The target is outer membrane protein assembly factor BamE from Bacteroidota, possibly a single domain of it: MSYNPNYPFDKEKWLTNKDKRYELSADIIESKMLIGKTKSEIKQLLGDEGNSDNSDYWNYYLGFRSGFAIIDASVLYNEFEDGKAVKIGQRET

The starting binder is a nanobody (VHH) of 120 residues: EVQLVESGGGLVQPGGSLRLSCTTSTSISRFNAVGWYRQAPGKQRELVASIINFAVLKYADSMKGRFTISRDNARNTVFLEMNNLTTEDTAVYYCNALNLLGPDDEENYWGQGTQVTVSS

Backbone model:
């Protein structure tokens, strides 16, 4: 069994516990809750993290996974076409 | 090409304080993350503090409120204020800037480092 939690998305937890967002990111991706959303709608759901409205590639911080000898941040990326999210994923930096 | 220049290191007694500066040759607003790492002799480089997505601040747990990262966009400078220093804080401190351009595309820049030595 994996000890990496995968919780349902919770806006309050997302906004207040930024270092633990990696516990929520799988649900965001698998539920496709952001697909088809506008940039404004995504800001309402996830908050405004300073991504440019002119950019079609956005990032949200998910946390650092210390203790695995990996000290880089994980991010949730969003790709937009015609102002709507078309691809959501997670990457390490 | 982007250059990061650290300054402010030096020799300090235990319990002392230092303020490190990192000046970038371009606007620091272009980066998704700017921050500080350190490396002591014989150890792996570790995160000290980072400003992520212009607002999210991350500190390594071992810094426990002793260190403060900040930025001055007008001067293209990132600061690290280090207080209550101990000999275990002795290391070369490196400035880092990261820009995420796409799912497989990034720019990652490092400074040359500035030595911090805590010794009685």
């Amino acid at each position: 069994m994996s000890y990496n939690p995968n919780y349902p998305f919770d806006k309050e937890k997302w906004l207040t516990n930024k270092d633990k967002r990696y516990e929520l990111s799988a649900d965001i991706i698998e539920s496709k809750m952001l697909i088809g959303k506008t940039k404004s709608e995504i800001k309402q759901l996830l908050g405004d993290e300073g991504n440019s409205d002119n950019s079609d590639y956005w990032n949200y911080y998910l946390g650092f996974r210390s203790g695995f000898a990996i000290i880089d941040a994980s991010v949730l990326y969003n790709e937009f076409e015609d102002g709507k999210a078309v691809k959501i994923g997670q990457r390490e930096t | 090409e982007v250059q990061l220049v650290e300054s402010g290191g030096g020799l300090v007694q235990p319990g002392g304080s230092l303020r490190l500066s990192c000046t970038t040759s371009t606007s620091i607003s272009r980066f998704n993350a700017v921050g500080w790492y350190r490396q002591a002799p014989g150890k792996q480089r570790e995160l000290v503090a980072s400003i992520i997505n212009f607002a999210v601040l991350k500190y390594a747990d071992s810094m426990k409120g002793r260190f403060t990262i900040s930025r001055d966009n007008a001067r293209n400078t990132v600061f690290l204020e280090m207080n209550n220093l101990t000999t275990e804080d002795t290391a070369v401190y490196y400035c880092n800037a990261l820009n995420l351009l796409g799912p497989d595309d990034e720019e990652n820049y490092w400074g040359q480092g500035t030595q911090v030595t805590v010794s009685s």

The site on the target combines strand residues Y57, N59, Y60, Y61, V75, Y77, E79, K87 and R91 with loop residues K18, E49, G50, N51, F64, I71, D72, A73 and T93. Numbering runs sequentially along each chain and follows no antibody scheme. Every structure and binding outcome here is computed, not measured.

The starting binder works mainly through two loops. In CDR2, I52 lies against the target's Y61 and F64, N53 hydrogen-bonds to E49 and the backbone of N59, F54 covers G50, and V56 meets K18 and Y61. The binder's K58 and framework L47 also touch F64. In CDR3, L98 and L100 rest on the target's T93, the backbone of G102 and P103 hydrogen-bonds to R91, and E106 forms a salt bridge with that same arginine. Each variant is made from and compared with the baseline, the best design so far.

Predicted affinity for the target after I52L, in CDR2, is essentially unchanged. Isoleucine contacts the target's Y61 and F64, whereas leucine keeps only Y61. Nearby, the binder's F54 gains contact with E49, while its N53 loses the hydrogen bond to that glutamate. The two side chains share a size and a nonpolar character, which may be why the difference in branching matters little. The starting design remains the baseline.

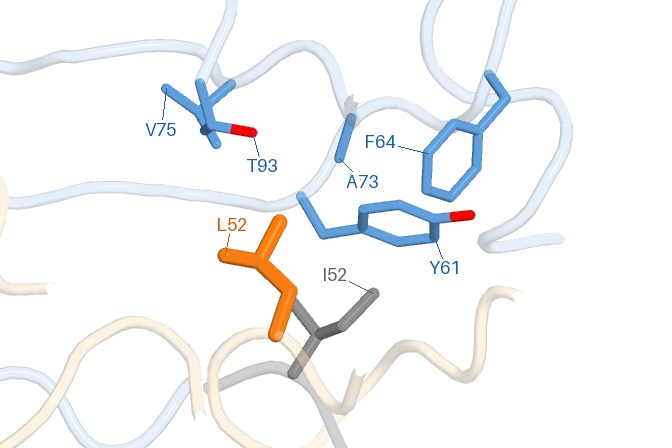
I52L with target residues Y61, F64, A73, V75 and T93, showing the old side chain in gray, the new one in orange and the target's residues in blue. Dashes in these pictures mark polar contacts in a single prediction; the discussion ignores those that don't recur across predictions.

If A33I in CDR1 is made together with L98R and L101R in CDR3, binding is predicted to be better. A33 has no consistent contact, but the larger isoleucine reaches the target's T93, the residue that L98 used to touch. R101 lies against the target's Y57, which leucine only grazed, and the long, flat-ended arginine side chain is well suited to an aromatic ring. R98, however, puts a positive charge near the target's R91, which would ordinarily be unfavorable.

The binder also repositions. Its I52 moves from the target's Y61 to A73, its F54 gains N51, and its L47 leaves F64. With so much changing at once, no single mutation can take the credit. All three are carried forward in the new baseline.

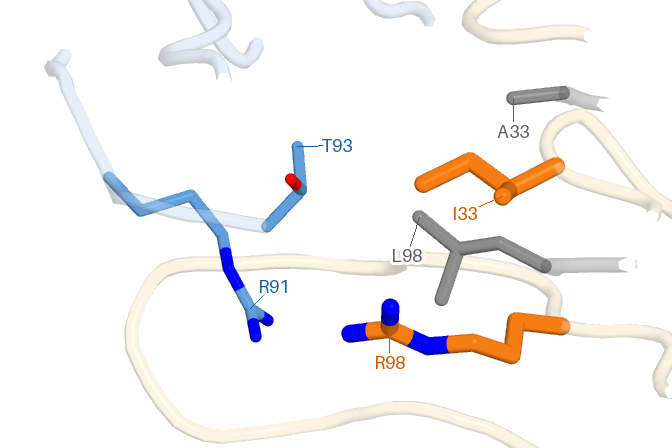
L98R and A33I, drawn with target residues R91 and T93.

With L100Y, in CDR3, predicted binding goes down sharply. In the baseline, L100 sits against the target's R91 and T93 while its backbone hydrogen-bonds to N59. The tyrosine variant cannot be placed reliably on the target, so there are no new contacts to inspect. A plausible inference is that the longer, rigid ring does not fit where the backbone is held so close to the target. L100 stays.

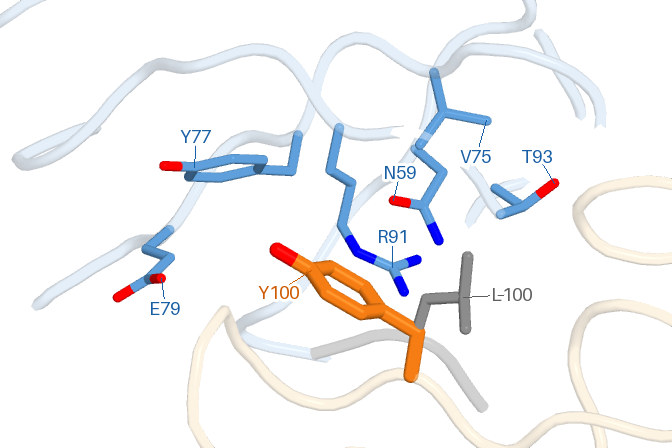
L100Y, drawn with target residues N59, V75, Y77, E79, R91 and T93.

Modelled affinity after F54W, in CDR2, is about the same. Phenylalanine covers the target's G50 and N51, and tryptophan retains G50. Because glycine has no side chain, it leaves a stretch of backbone against which a flat ring can lie. Either ring appears able to do this, and the extra bulk brings no evident benefit. The baseline keeps F54.

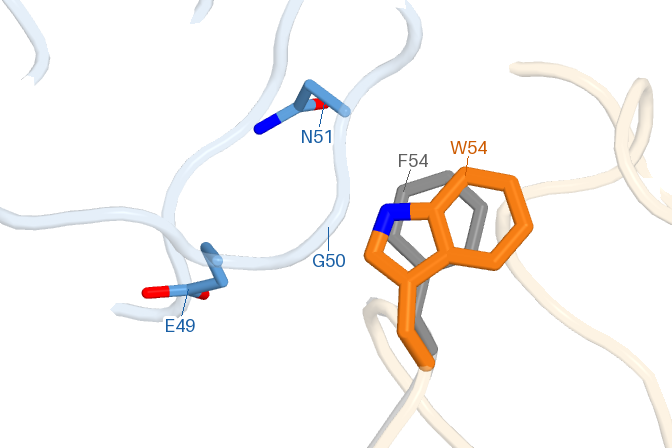
F54W, drawn with target residues E49, G50 and N51.

If E106S is made in CDR3, binding is likely to be poorer. Glutamate forms a salt bridge with the target's R91, whereas the short, neutral serine hardly reaches it. CDR2 adjusts too: N53 exchanges its hydrogen bond to the target's E49 for bonds to that residue's backbone and to N51, and F54 leaves G50. The missing charge pair is a likely contributor to the decline, and the mutation is dropped.

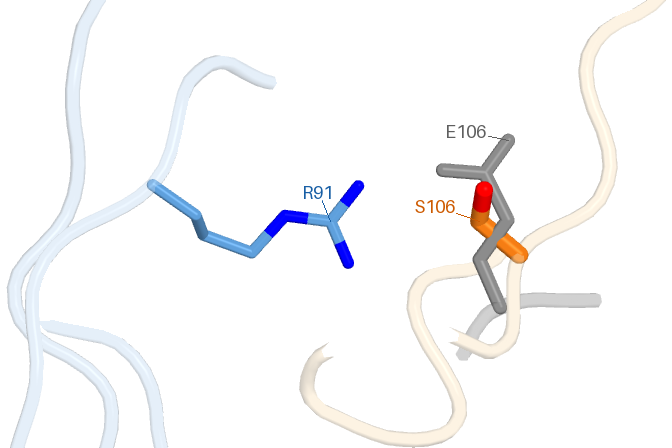
E106S, drawn with target residue R91.

With E106D at the same position, computed binding goes down. Aspartate preserves the salt bridge with the target's R91, but the binder settles differently. Its L47 regains F64, its I52 returns from A73 to Y61, and its R98 hydrogen-bonds to the backbone of T93, while its F54 loses both G50 and N51. Charge cannot explain this result, and the cost may lie in the rearrangement. The baseline keeps E106.

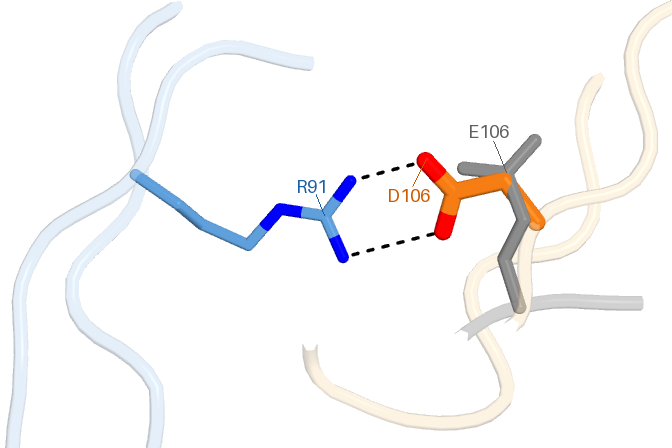
E106D, drawn with target residue R91.

Predicted affinity after I52S, in CDR2, is reduced. Isoleucine rests against the target's A73, but serine finds no lasting partner. The binder shifts, and neighboring N53 loses its hydrogen bonds to the target's E49 and N59 backbone. New contacts, from the binder's N32 to N59 and from its F54 to K18, evidently do not compensate. The nonpolar bulk at position 52 may help hold the rest of the loop in place, and I52 is retained.

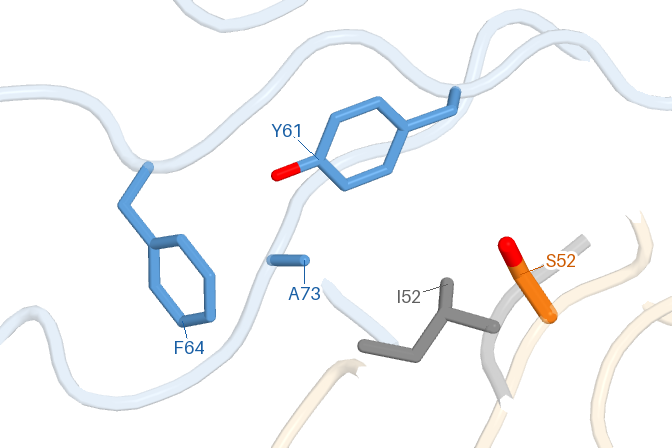
I52S, drawn with target residues Y61, F64 and A73.

If I52T is made instead, binding is expected to be poorer. Threonine branches as isoleucine does, but it is smaller and carries a hydroxyl. It gives up the target's A73 and only brushes Y61. The binder again moves, with its N32 taking up N59 and its N53 losing the same hydrogen bonds. Read alongside leucine and serine, this suggests that size and nonpolar character matter more here than branching. The baseline is unchanged.

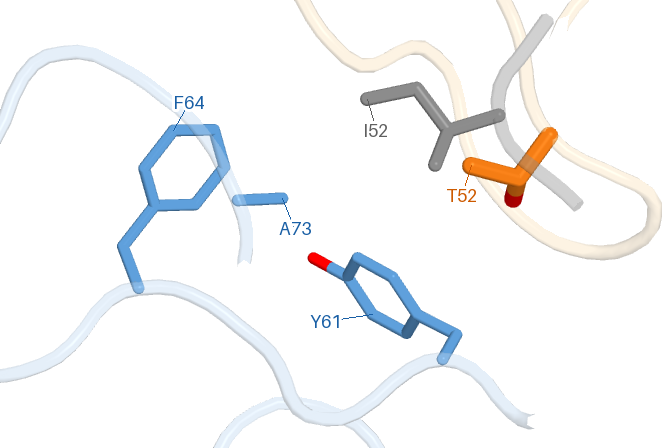
I52T, drawn with target residues Y61, F64 and A73.

With N53R in CDR2 plus R101N and G102T in CDR3, predicted binding goes down. N53 hydrogen-bonds to the target's E49 and N59 backbone, while the arginine makes no persistent contact, despite its potential to pair with a glutamate. N101 gives up the contact with the target's Y57 and forms backbone hydrogen bonds to N59 and R91. T102 takes over Y57 but lacks the glycine's backbone bond to R91.

The binder's position changes, bringing its framework Y37 to the target's I71 and pulling its I33 off T93. Losing the N53 hydrogen bonds is a plausible cost, although the three effects cannot be separated. None of these mutations is kept.

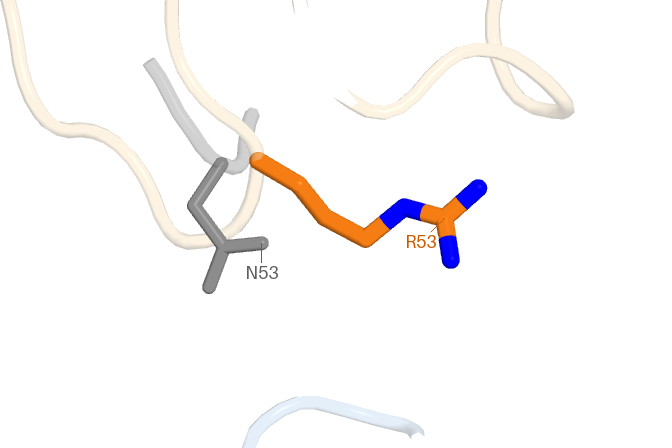
N53R, with the old binder laid onto the new pose and no target residue near enough to draw.

Computed affinity after R98A, L100R and D105L, all in CDR3, is greatly reduced, and no dependable bound arrangement emerges. In the baseline, all three positions lie by the target's R91: R98 is close to its charge, L100 touches it, and the backbone of D105 hydrogen-bonds to it. The variant removes one positive charge, introduces another at position 100 and eliminates an acid. An arginine pressed against R91 could well be costly, but this combination does not isolate it. The baseline stands.

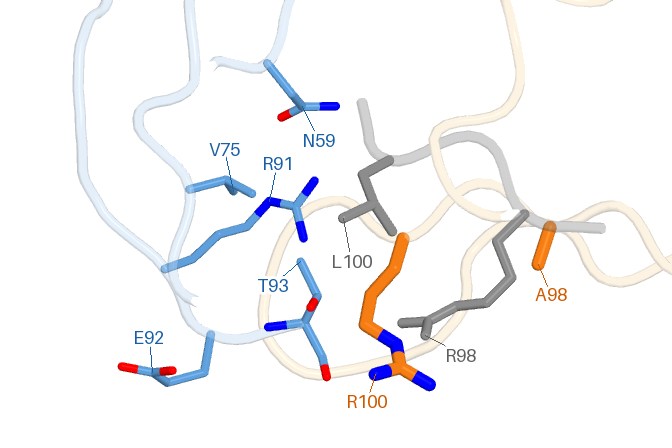
L100R and R98A, drawn with target residues N59, V75, R91, E92 and T93.

If V56G in CDR2 is combined with R101N and G102F in CDR3, binding is likely to be poorer. Glycine at 56 cannot reach the target's Y61 as valine does. N101 leaves Y57 and only skims E49, G50, N51 and N59, while F102 trades the backbone bond to R91 for marginal contact with Y57 and N59. The binder adopts a different orientation altogether. The CDR3 tip may need the compactness of glycine, but G102 is never changed alone, so that remains a guess. All three mutations are discarded.

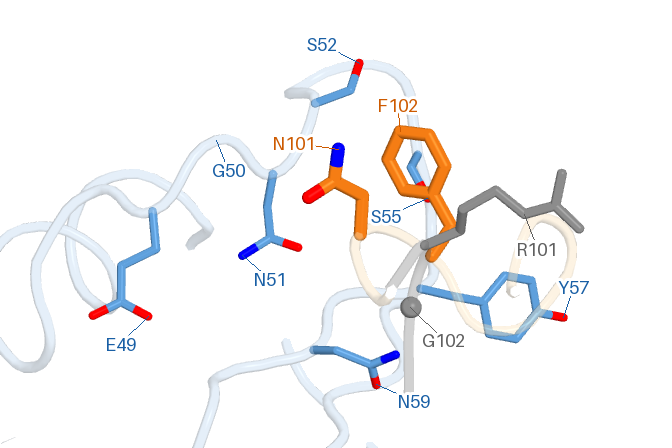
G102F and R101N, with the old binder laid onto the new pose, drawn with target residues E49, G50, N51, S52, S55, Y57 and N59.

With A55D, in CDR2, modelled binding goes up. Alanine makes no regular contact, whereas aspartate forms a salt bridge with the target's K18. The binder's N32 also gains contact with N59, and nothing is lost elsewhere. The likely explanation is that an idle position now supplies a complementary charge without disturbing its neighbors. A55D joins the baseline.

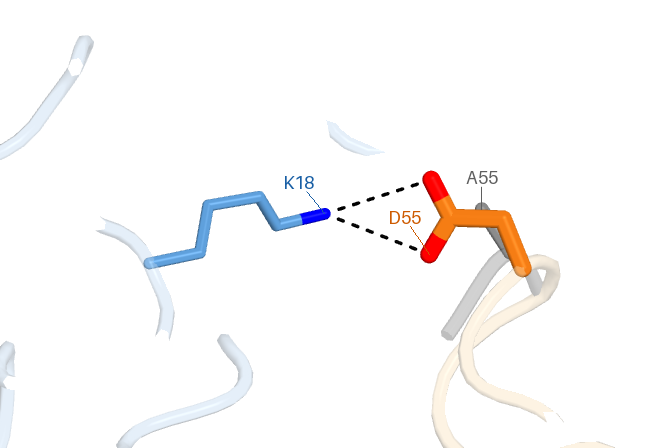
A55D, drawn with target residue K18.

Predicted affinity after N53R in CDR2, with R98V and D104G in CDR3, is much reduced. The variant has no trustworthy placement, so only the old contacts can guide us. N53 hydrogen-bonds to the target's E49 and N59 backbone and lies against Y61, R98 sits near R91, and D104 touches R91 only lightly. Both variants containing N53R fare worse, consistent with a need for a compact polar residue there, but each carries other changes. The baseline stays as it is.

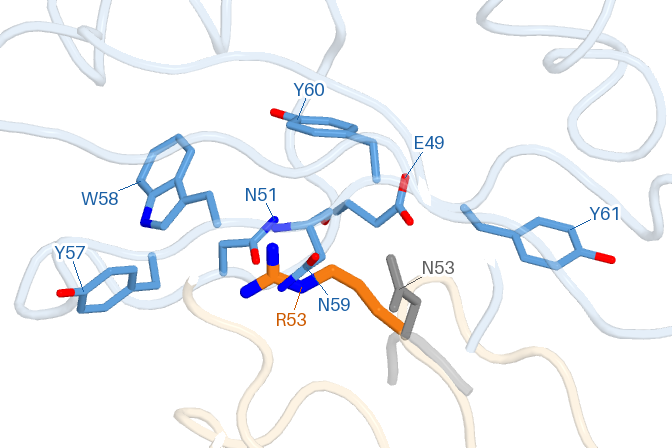
N53R, with the variant laid onto the earlier design's pose, drawn with target residues E49, N51, Y57, W58, N59, Y60 and Y61.

If E106D is made on this baseline, which now contains D55, binding is predicted to be better. The CDR3 salt bridge with the target's R91 survives. A backbone hydrogen bond to R91 passes from the binder's D105 to its P103, and its N32 loses contact with N59. These small changes do not clearly explain the gain.

The same mutation was unfavorable earlier, when the binder shifted and F54 lost its contacts. Perhaps the salt bridge from D55 now steadies CDR2 enough to prevent that. A result obtained in one background need not hold in another, and E106D is carried forward.

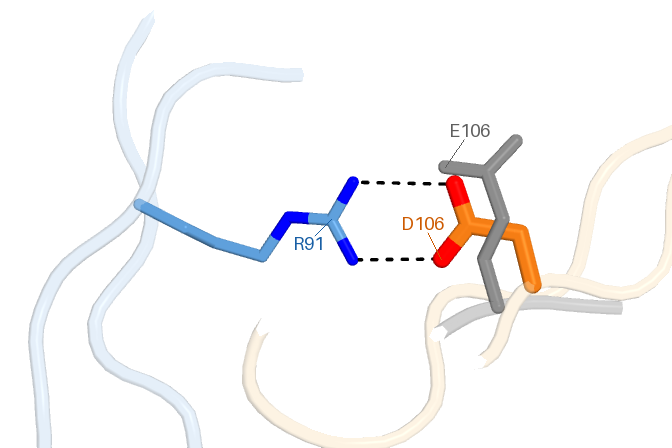
E106D, drawn with target residue R91.

With N99R, in CDR3, expected binding goes down steeply. Neither asparagine nor arginine makes sustained contact with the target. The visible changes are in CDR2, where N53 swaps its bond to the target's N59 backbone for one to the side chain and leaves Y61, which I52 picks up. These contacts do not account for so large a loss, and an indirect effect on loop shape or charge is possible. N99 is retained.

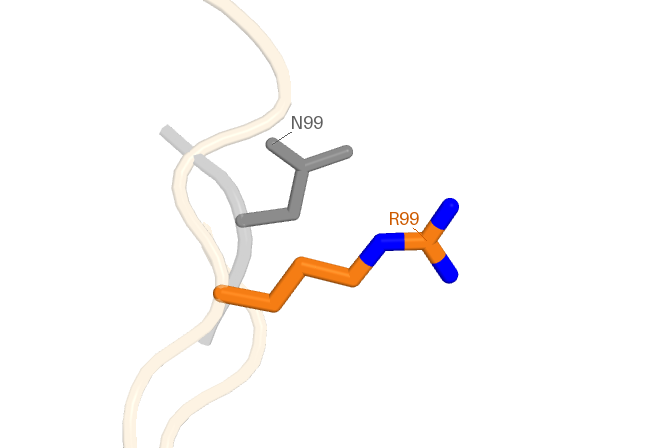
N99R, with no target residue near enough to draw.

Computed affinity after F54Q, in CDR2, is greatly reduced. The ring that covered the target's G50 and N51 gives way to a flexible polar chain that only grazes E49 and G50. The binder slips, breaking the salt bridge between its D55 and the target's K18. Its R98 moves away from R91 and pairs with the target's D72, yet this attractive contact does not rescue the variant. Since tryptophan was tolerated, an aromatic face seems to be what position 54 needs. F54 stays.

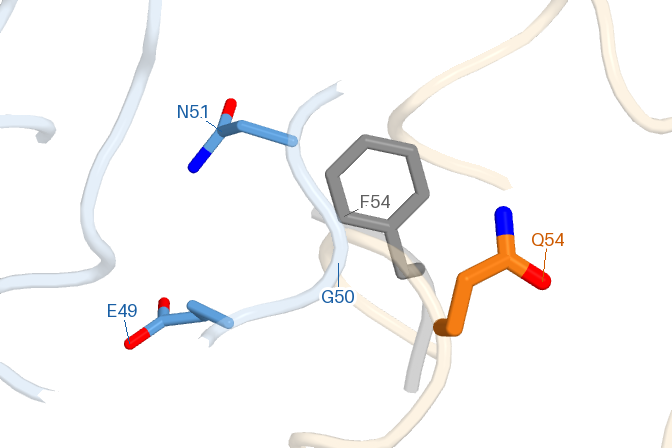
F54Q, drawn with target residues E49, G50 and N51.

If R98F is made in CDR3, binding is likely to be far poorer. Removing the positive charge near the target's R91 looks helpful on paper, but the variant yields no credible bound structure. The contacts offer no explanation. Arginine may support the loop in this background, or the rigid ring may simply not fit. Leucine served here in the starting design, so arginine is not a universal requirement. The baseline keeps R98.

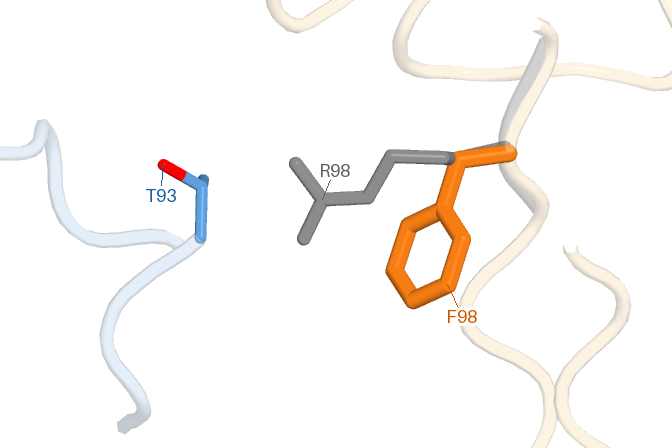
R98F, with the variant laid onto the earlier design's pose, drawn with target residue T93.

The best design overall carries A33I, A55D, L98R, L101R and E106D. It is predicted to bind far better than the starting nanobody, with moderate confidence in the modelled interface. Its sequence is: EVQLVESGGGLVQPGGSLRLSCTTSTSISRFNIVGWYRQAPGKQRELVASIINFDVLKYADSMKGRFTISRDNARNTVFLEMNNLTTEDTAVYYCNARNLRGPDDDENYWGQGTQVTVSS

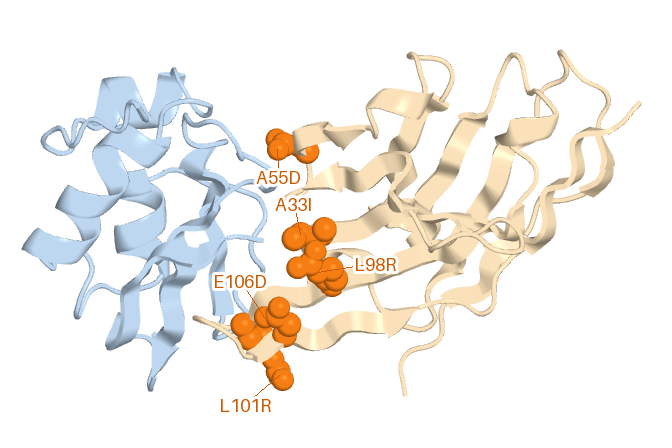
The whole final complex, with the target in pale blue, the binder in pale orange and the side chains that differ from the start as orange spheres.

The predictions favor a binder that holds this target through both CDR2 and CDR3. In CDR2, they favor a sizeable nonpolar residue at 52 near the target's A73 and Y61, an aromatic ring at 54 over G50, and an acid at 55 facing K18. The best design also keeps N53 for hydrogen bonds to E49 and the N59 backbone, V56 against Y61, and K58 paired with D72.

In CDR3, the predictions favor leucine at 100 against the target's R91 and T93, and an acid at 106 paired with R91, preferably aspartate once D55 is present. The backbone of G102 and P103 also engages R91. The binder's I33 on T93, R101 on Y57 and R98 are supported as a set.

The changes the predictions disfavor are small polar residues at 52, glutamine at 54, tyrosine at 100, serine at 106, arginine at 99 and phenylalanine at 98. Replacing N53 or G102 also looks risky, though that evidence comes only from combined mutations.